A glutamate on an exposed strand sat in the middle of this site, with a tryptophan off to one side and an aspartate-bearing loop nearby. The site belonged to the 27 kDa antigen Cfp30B from Planctomycetota, possibly one domain of it, and the binder was an antibody Fv. Every structure and binding outcome here came from computational prediction rather than measurement.

Target: MTDQPNPPGNISWVDLTVGGESNAEEVRDFYQQVVGWTHEPVDMGDYQDFCMQSSDGQVVAGICHAQGANADLPTTWLVYITVADIQASIAKCQASGGQVVKPIAKVGGGQFAVLKDPAGAVFAVYQAVS

Starting antibody: VH: QVQLVQSGAEVKKPGESVKVSCKASGYNVLKHLMHWVRQAPGQGLEWMGWILQLLDLTQYNEKFKGRVTITADKSTSTAYMELSSLRSEDTAVYYCARPSEEGQYWGQGTTVTVSS VL: DIQMTQSPSSLSASVGDRVTITCKASQNINNDLAWYQQKPGKAPKLLISSSSPDSSGVPSRFSGSGSGTDFTLTISSLQPEDFATYFCQQRVNPGYTFGQGTKVEIK

Structure prediction before any mutation:
């Protein structure tokens, strides 16, 4: 694991969940116009979410519907911070004046949870498969 | 320089499986999609699927669902496409490709021949 | 699946000719379409996409137009290196479906 691209403490992913009356395709197009991103669709069954790419084709962020695993998330950019032990991070969050917004769920080959800090900012923690 | 180098030609019988490799170099393979596309002799192109290693995410063409598996080995920067239950119509050149706004990078192609 | 139908399947042209190739989608794909060029024995090459219509390394004589279901690739003045097979591809998941191809040959 010595050359892992996202060691504990790194921001490993960022995505935006588009909720309410907003259309994720319109928000996708907004960021394409404003920052020059391109997109690749991700089939979610009844809808599509999007991987957003920089000009060299690097995937840099997600733009997602508030559906499925993201159904109750607020409309905000969510950073995912890699942690070594997600259970320990959640316990420290709660002991330090934070809250759990979304309990541990599986994603790809790992786990994530959505937390809130004492200032009310929402973020995610992610633990890769060991 | 970006390079995609594929494994060599394969001859298979119906019902067997084939696993084609694509070794990537010259870029951050985790953060770019890797597509698989095939072309039967004298015919057009057919998208099979892609993998994004950053998120351990795959997408497949429904036509091949159940028969195609795309994987990767992060330690060797090598992606794999496995096609099972081969039929004669699976005879084709199989390509890996990386999308880019400045052009796409393609592997050299791997010929798979399925014959009894 | 979204089907892509190209016209014509082949054409003959001379150097300097204006060439038009059309591609029709079976349903609305907005602007999510790409054009590829392929020469015999070679991998395809991306020519035009909705996100990079003026990609580096692509001569200005190539242009793409259209939206929704009807799309056109135009070569304004055909050059010797342009004799190839051209494919459209819809980039709406699922399928990423290609057209069947248009072979451009020397008259």
């Amino acid at each position: 694991m010595t050359d892992q691209p996202n060691p504990p403490g790194n921001i490993s992913w960022v995505d935006l969940t588009v909720g309410g009356e907003s259309n994720a395709e319109e928000v996708r197009d907004f960021y394409q116009q404003v920052v020059g991103w391109t997109h690749e669709p991700v089939d979610m069954g009844d809808y599509q979410d999007f991987c957003m790419q920089s000009s060299d084709g690097q995937v840099v962020a997600g733009i997602c519907h508030a559906q499925g695993a993201n159904a109750d998330l607020p409309t905000t950019w969510l950073v995912y911070i890699t942690v070594a032990d997600i259970q320990a991070s959640i316990a420290k969050c709660q002991a330090s004046g934070g809250q759990v917004v979304k309990p541990i769920a599986k994603v790809g080959g790992g786990q994530f949870a959505v937390l809130k800090d004492p200032a009310g900012a929402v973020f995610a923690v992610y633990q890769a498969v060991s | 320089q970006v390079q995609l180098v594929q494994s060599g030609a394969e001859v298979k019988k119906p019902g067997e499986s084939v696993k084609v490799s694509c070794k990537a170099s010259g870029y951050n393979v985790l953060k770019h999609l890797m597509h698989w596309v095939r072309q039967a002799p004298g015919q057009g192109l057919e998208w099979m699927g892609w993998i994004l290693q950053l998120l351990d995410l795959t997408q497949y063409n429904e036509k091949f669902k159940g028969r195609v598996t795309i994987t990767a080995d992060k330690s060797t920067s090598t992606a794999y496409m496995e096609l099972s239950s081969l039929r004669s119509e699976d005879t084709a050149v199989y390509y890996c490709a990386r999308p880019s706004e400045e052009g796409q990078y393609w592997g050299q192609g791997t010929t798979v021949t399925v014959s009894s | 699946d979204i089907q892509m139908t190209q016209s014509p399947s082949s054409l003959s042209a001379s150097v300097g000719d204006r060439v038009t190739i059309t591609c029709k989608a079976s349903q609305n794909i907005n602007n999510d379409l790409a054009w590829y060029q392929q020469k015999p024995g070679k991998a395809p090459k991306l020519l035009i996409s909705s996100s990079s219509p003026d990609s580096s390394g692509v001569p200005s004589r190539f242009s793409g137009s259209g939206s929704g279901t009807d799309f056109t690739l135009t070569i304004s003045s055909l050059q010797p290196e342009d004799f190839a097979t051209y494919f459209c591809q819809q980039r709406v998941n699922p399928g990423y479906t290609f057209g069947q191809g248009t072979k451009v040959e020397i008259k």

Numbering was sequential along each chain. Antibody residues are marked heavy or light, and unmarked residues are the target's. At the outset, heavy CDR-H1 lay along the loop from D56 to V59, CDR-H2 covered W13, V42 and V59, and light CDR-L3 met the central glutamate, E40. Each design was built on, and compared with, the best so far, called the incumbent.

The first design combined heavy L55Q, heavy D56E and light V92W. Heavy L55 had rested on W13, heavy D56 had grazed G108, and light V92 had brushed P41 and Q48. It was predicted to bind worse. The new tryptophan reached E25 and the glutamine stayed on W13, but heavy L54 lost that ring. A polar amide was probably a poorer partner for it than leucine.

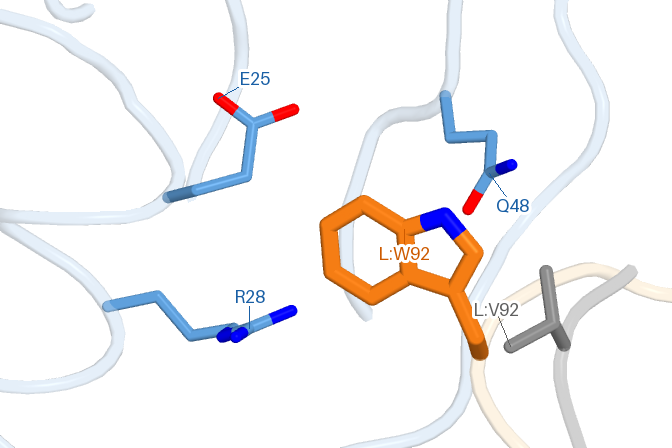
Light V92W near target E25, R28 and Q48, with the old side chain gray, the new one orange and target residues blue. The close-ups each come from a single predicted structure, whose polar contacts are dashed; the discussion ignores those that don't recur across predictions.

Light D32E and light V92L replaced residues that had only skimmed the target, the aspartate at H39 and the valine at P41 and Q48. Predicted affinity increased, and this design became the incumbent. Light E32 formed a salt bridge with R28 and a hydrogen bond to H39, plausibly because its extra methylene extended its reach. Light L92 made a backbone hydrogen bond to Q48, which light N93 now also bonded. Both mutations were carried forward, with the credit unresolved.

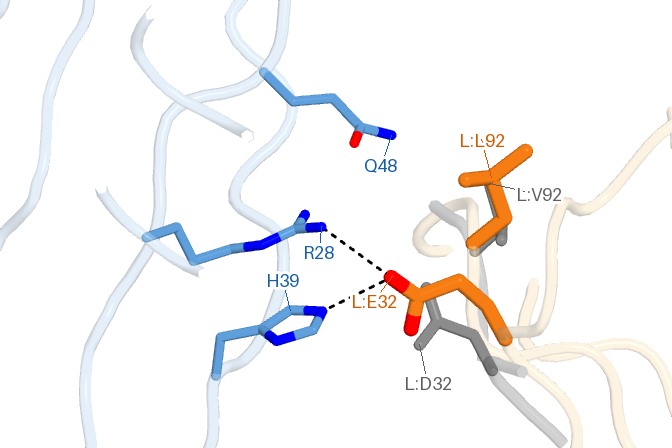
Light D32E and light V92L with target R28, H39 and Q48.

Next came heavy K31F, heavy L33E and light N93F. The lysine had lain against Q58 and paired backbones with V59, the leucine had covered E40, and the asparagine had bonded to Q48. The mutations were predicted to impair binding greatly, and the complex could not be modelled reliably. A carboxylate beside E40 may have been repelled, but no contacts were available to support that inference.

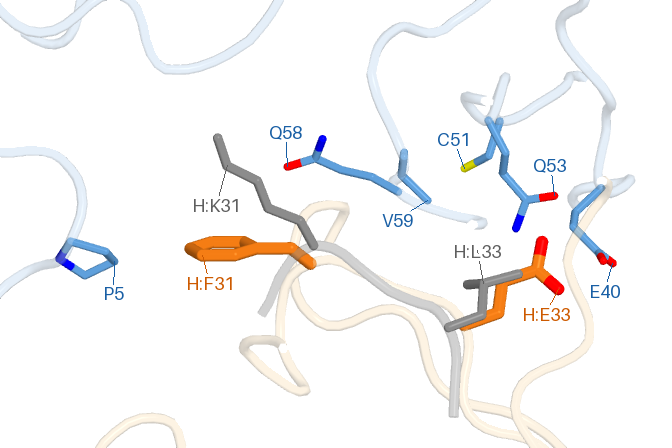
Heavy K31F and heavy L33E, laid onto the incumbent's pose, near target E40, Q58 and V59.

Heavy L33R, heavy H35S and heavy L57I changed a leucine against E40, a histidine at its fringe and a leucine on V42. Predicted affinity decreased. The arginine did form a salt bridge with E40 and a hydrogen bond to Q53, and the isoleucine kept V42. However, the light chain lost its R28 salt bridge and its backbone bond to Q48, so the local gain may have come at a distant cost.

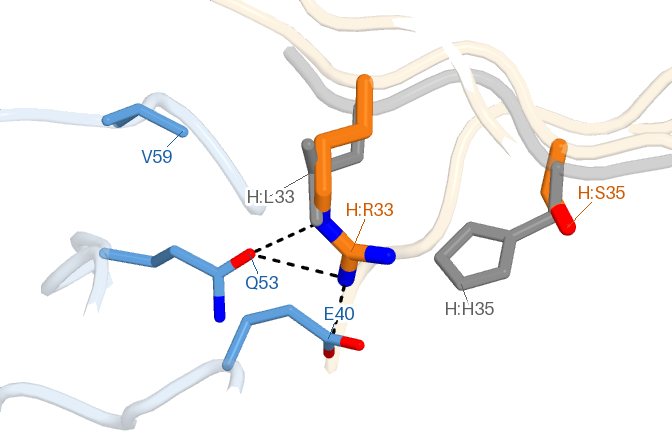
Heavy L33R and heavy H35S with target E40, Q53 and V59.

Heavy L55S and heavy L57M altered the CDR-H2 leucines on W13 and V42. This design was predicted to bind worse. The serine had no stable partner, the methionine only brushed C51, and both the heavy L54 contact with W13 and the R28 salt bridge disappeared. Less nonpolar cover over the target's strands was the likely cause.

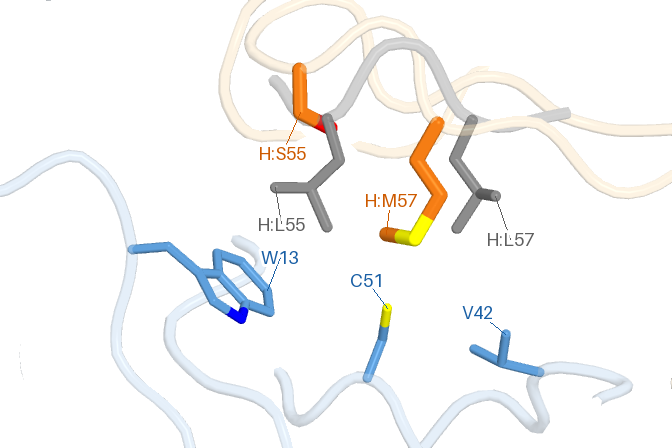
Heavy L55S and heavy L57M with target W13, V42 and C51.

Heavy L54I and heavy E101R replaced a leucine on W13 and a glutamate that by now scarcely met T38. Predicted affinity was essentially unchanged, so the incumbent stayed. The isoleucine left W13, while the arginine lay against T38 and S55 and bonded to the G36 backbone. Heavy E102 lost S55 and light N93 lost Q48, so gains and losses perhaps cancelled.

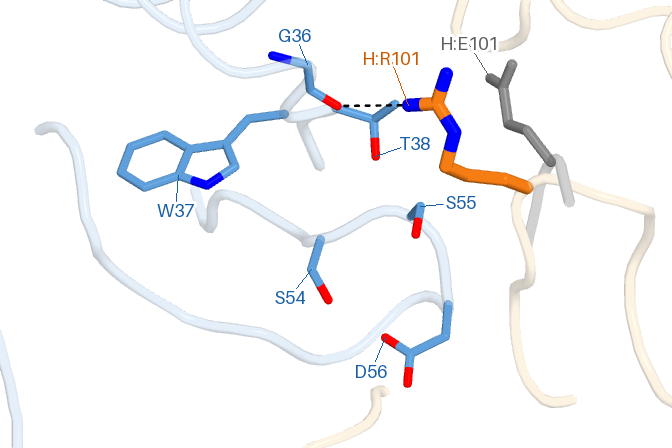
Heavy E101R with target G36, T38 and S55.

Heavy L52M and heavy E102D were conservative mutations of residues resting on V59 and S55, respectively. They were predicted to impair binding. The methionine kept V59 and added W13, whereas the shorter aspartate nearly lost S55. Reduced reach may have mattered, although the contacts did not clearly explain the decline.

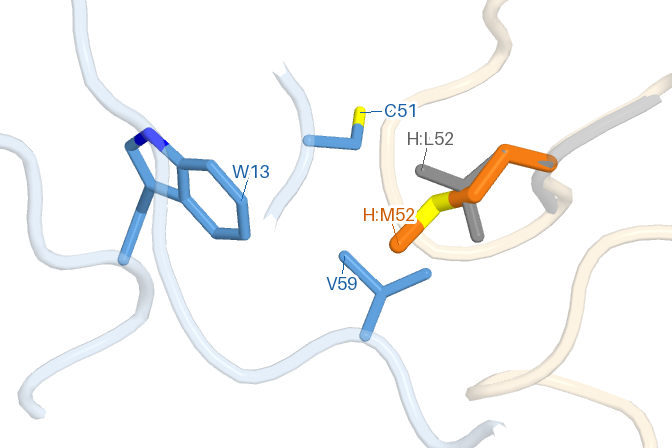
Heavy L52M with target W13, C51 and V59.

Another design carried heavy H32R, light E32Y and light R91T. The histidine had lain along D56 to Q58, bonding to their loop's backbone, the glutamate had held R28 and H39, and the arginine had paired with E40. Predicted affinity fell. Heavy R32 gained a salt bridge with D56, but the tyrosine merely leaned on H39 and the threonine found no lasting contact. The new charge pair apparently could not replace those removed from the light chain.

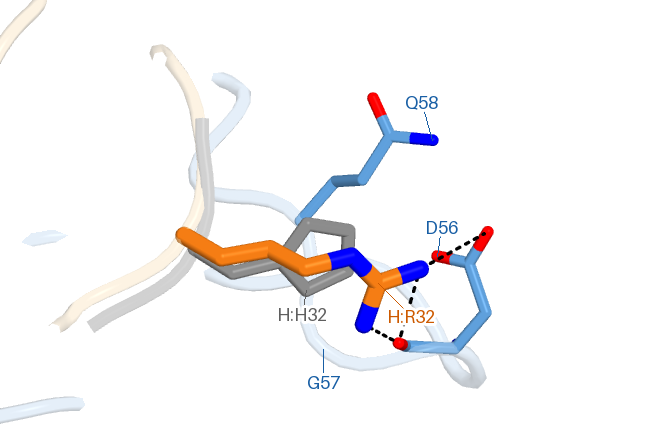
Heavy H32R with target D56, G57 and Q58.

Heavy L55S returned alongside light R91N and light P94K. The original residues had covered W13, paired with E40, and rested on P41 and D43, respectively. The result was predicted to bind far worse. Neither the serine nor the lysine held the target, and the asparagine only grazed P41. Removing nonpolar and charged contacts together probably explained the size of the drop.

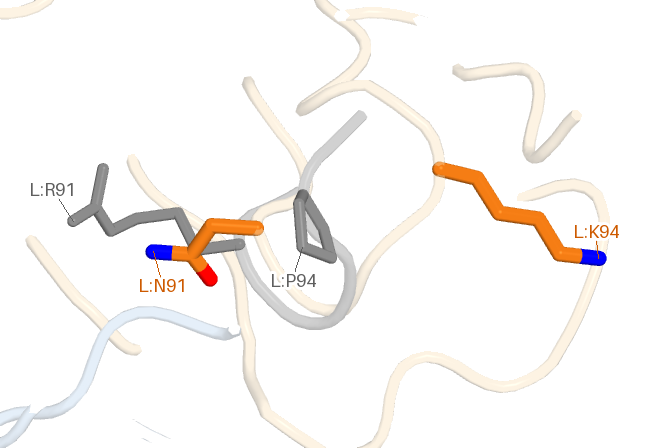
Light R91N and light P94K, with the incumbent laid onto the new pose and no target residue near enough to draw.

Heavy K31Y, heavy H32Y and heavy P99S followed. The lysine had contacted Q58 and V59, the histidine had lined D56 to Q58, and the proline had just reached E40. These mutations were predicted to improve binding, and all were kept in the new incumbent. Heavy Y31 preserved the lysine's contacts, while heavy Y32 lay along the loop and hydrogen-bonded to D56, a role suited to a flat ring with a hydroxyl. Heavy S99 only skimmed G57, but heavy R98, S100 and E102 now bonded to S55 or D56. Replacing proline may have let CDR-H3 settle, though no mutation was tested alone.

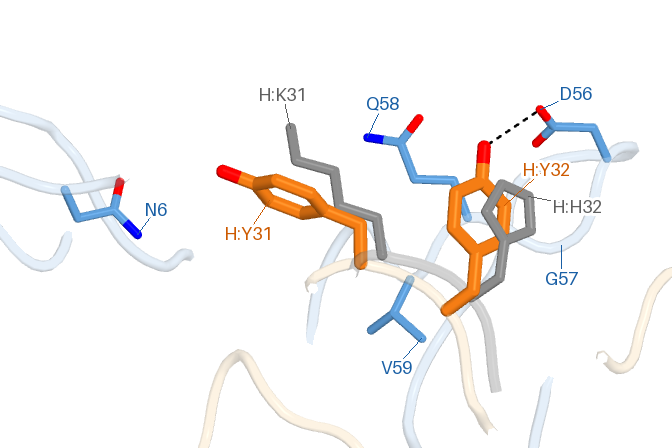
Heavy K31Y and heavy H32Y with target D56, G57, Q58 and V59.

Heavy L30Y, light S55Q and light Y96R changed a leucine on P5, a serine with no regular partner, and a tyrosine that bonded to E40 and lay against P41. The design was predicted to bind about as well as the incumbent, which was retained. Heavy Y30 kept P5 and light Q55 remained free. Light R96 formed a salt bridge with E40 as light R91 lost its own, suggesting that one arginine simply substituted for the other.

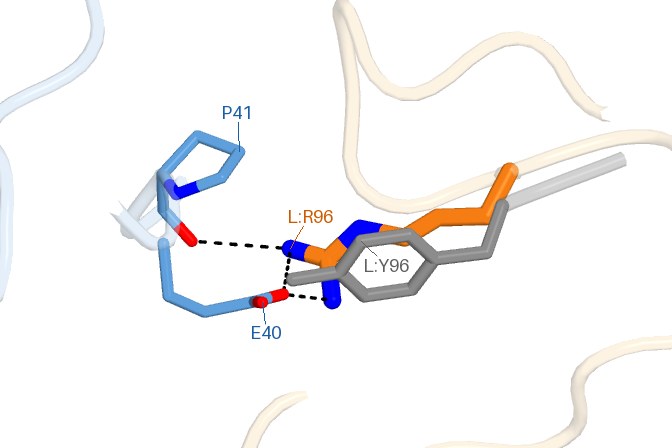
Light Y96R with target E40 and P41.

Heavy Y31S, heavy L55A and heavy R98K shortened side chains that had met Q58, W13 and the D56 backbone, respectively. Predicted affinity decreased. The serine kept Q58 and the backbone bond to V59, but the alanine and lysine hardly reached their partners, and heavy E102 let go of S55. Thinner cover on W13 and a looser CDR-H3 were both plausible causes.

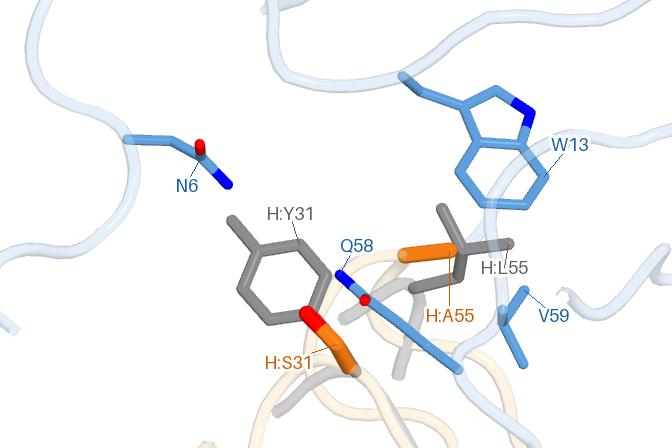
Heavy Y31S and heavy L55A with target W13, Q58 and V59.

Light Y96R was then combined with heavy L54W and heavy S100D. The tyrosine had engaged E40 and P41, the leucine W13, and the serine the D56 backbone. This combination was predicted to bind worse. The tryptophan spread across S12, W13 and V59, and the arginines again traded E40. Heavy D100 remained against D56 without a hydrogen bond, and heavy E102 lost its bonds to S55. Since light Y96R had appeared before without a net cost, the adjacent negative charges were a reasonable suspect.

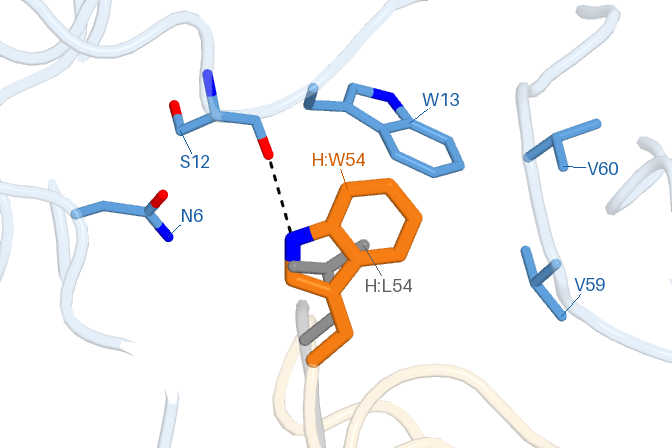
Heavy L54W with target S12, W13 and V59.

Heavy L33P, heavy S100Y and light N93Y replaced a leucine on E40 and V59, a serine bonded to D56 and an asparagine bonded to Q48. The mutations were predicted to impair binding. The proline kept the leucine's partners, but neither tyrosine reproduced the hydrogen bond of its predecessor, and heavy E102 again left S55. Bulky rings seemed to fit poorly where small polar groups had been.

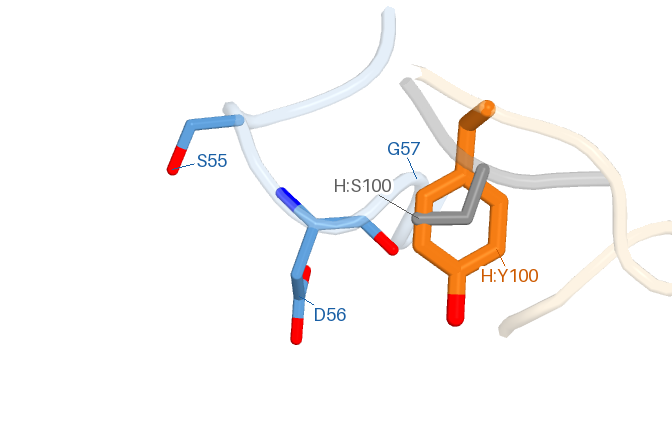
Heavy S100Y with target S55, D56 and G57.

Heavy Y31R, light S51M and light L92I altered residues that had contacted Q58 and V59, T38, and Q48, respectively. Predicted affinity held steady, and the incumbent remained. The arginine added a salt bridge with D3, and the methionine shifted to H39. The backbone bonds to V59 and Q48 survived, which may explain the tolerance, since such bonds depend little on the side chain.

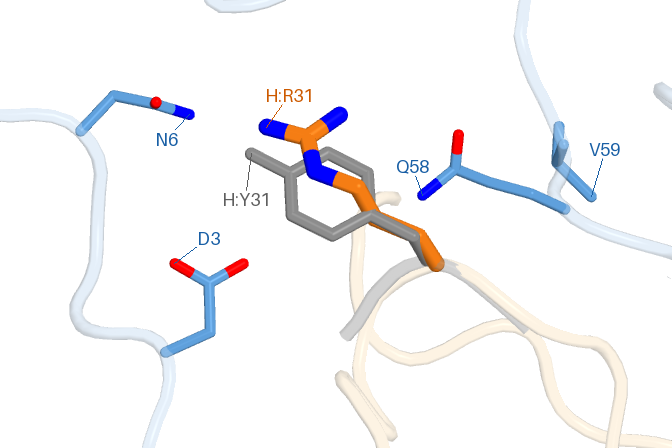
Heavy Y31R with target D3, Q58 and V59.

Heavy L54Y, heavy L55W and heavy R98M replaced both leucines on W13 and the arginine bonded to the D56 backbone. Predicted affinity decreased sharply. The pose shifted, with the tyrosine moving to N6, the tryptophan meeting S12 and W13, and the methionine losing the target. Heavy L57 left V42, and heavy S100 and E102 lost backbone bonds. The large rings may have displaced the antibody while CDR-H3 was deprived of an anchor.

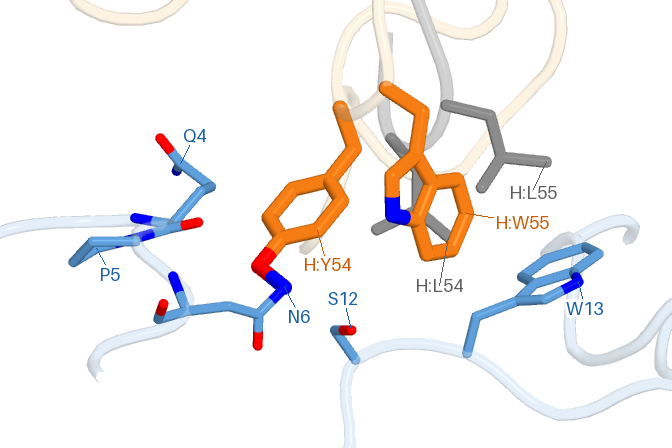
Heavy L54Y and heavy L55W with target N6, S12 and W13.

The best design overall carried light D32E and V92L with heavy K31Y, H32Y and P99S. It was predicted to bind far better than the starting antibody, through a confidently modelled interface.

Final antibody: VH: QVQLVQSGAEVKKPGESVKVSCKASGYNVLYYLMHWVRQAPGQGLEWMGWILQLLDLTQYNEKFKGRVTITADKSTSTAYMELSSLRSEDTAVYYCARSSEEGQYWGQGTTVTVSS VL: DIQMTQSPSSLSASVGDRVTITCKASQNINNELAWYQQKPGKAPKLLISSSSPDSSGVPSRFSGSGSGTDFTLTISSLQPEDFATYFCQQRLNPGYTFGQGTKVEIK

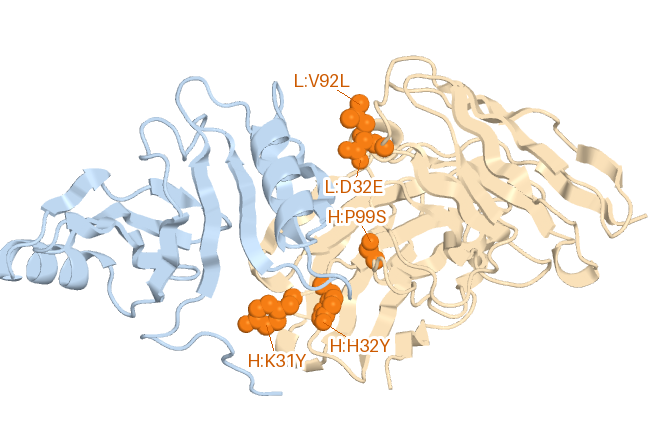
The final complex, with the target pale blue, the antibody pale orange and side chains that differ from the start as orange spheres.

For this target, the predictions favored medium-sized nonpolar side chains over W13, V42 and V59, supplied by leucines at heavy 33, 52, 54, 55 and 57. They favored a positive partner for E40, here light R91 supported by light Y96, and a glutamate at light 32 to reach R28 and H39. Along the loop from S55 to Q58, they favored tyrosine at heavy 32 and hydrogen bonds from heavy R98, S100 and E102. Heavy 31 and light 92 made backbone bonds and allowed some variety, while light N93 and P94 met Q48, P41 and D43.

Because mutations always came in groups, the cautions applied to patterns more than to single residues. The predictions disfavored smaller, polar or bulkier replacements at heavy 55, acids placed beside E40 or D56, rings at heavy 100 or light 93, and new salt bridges gained at the expense of established contacts.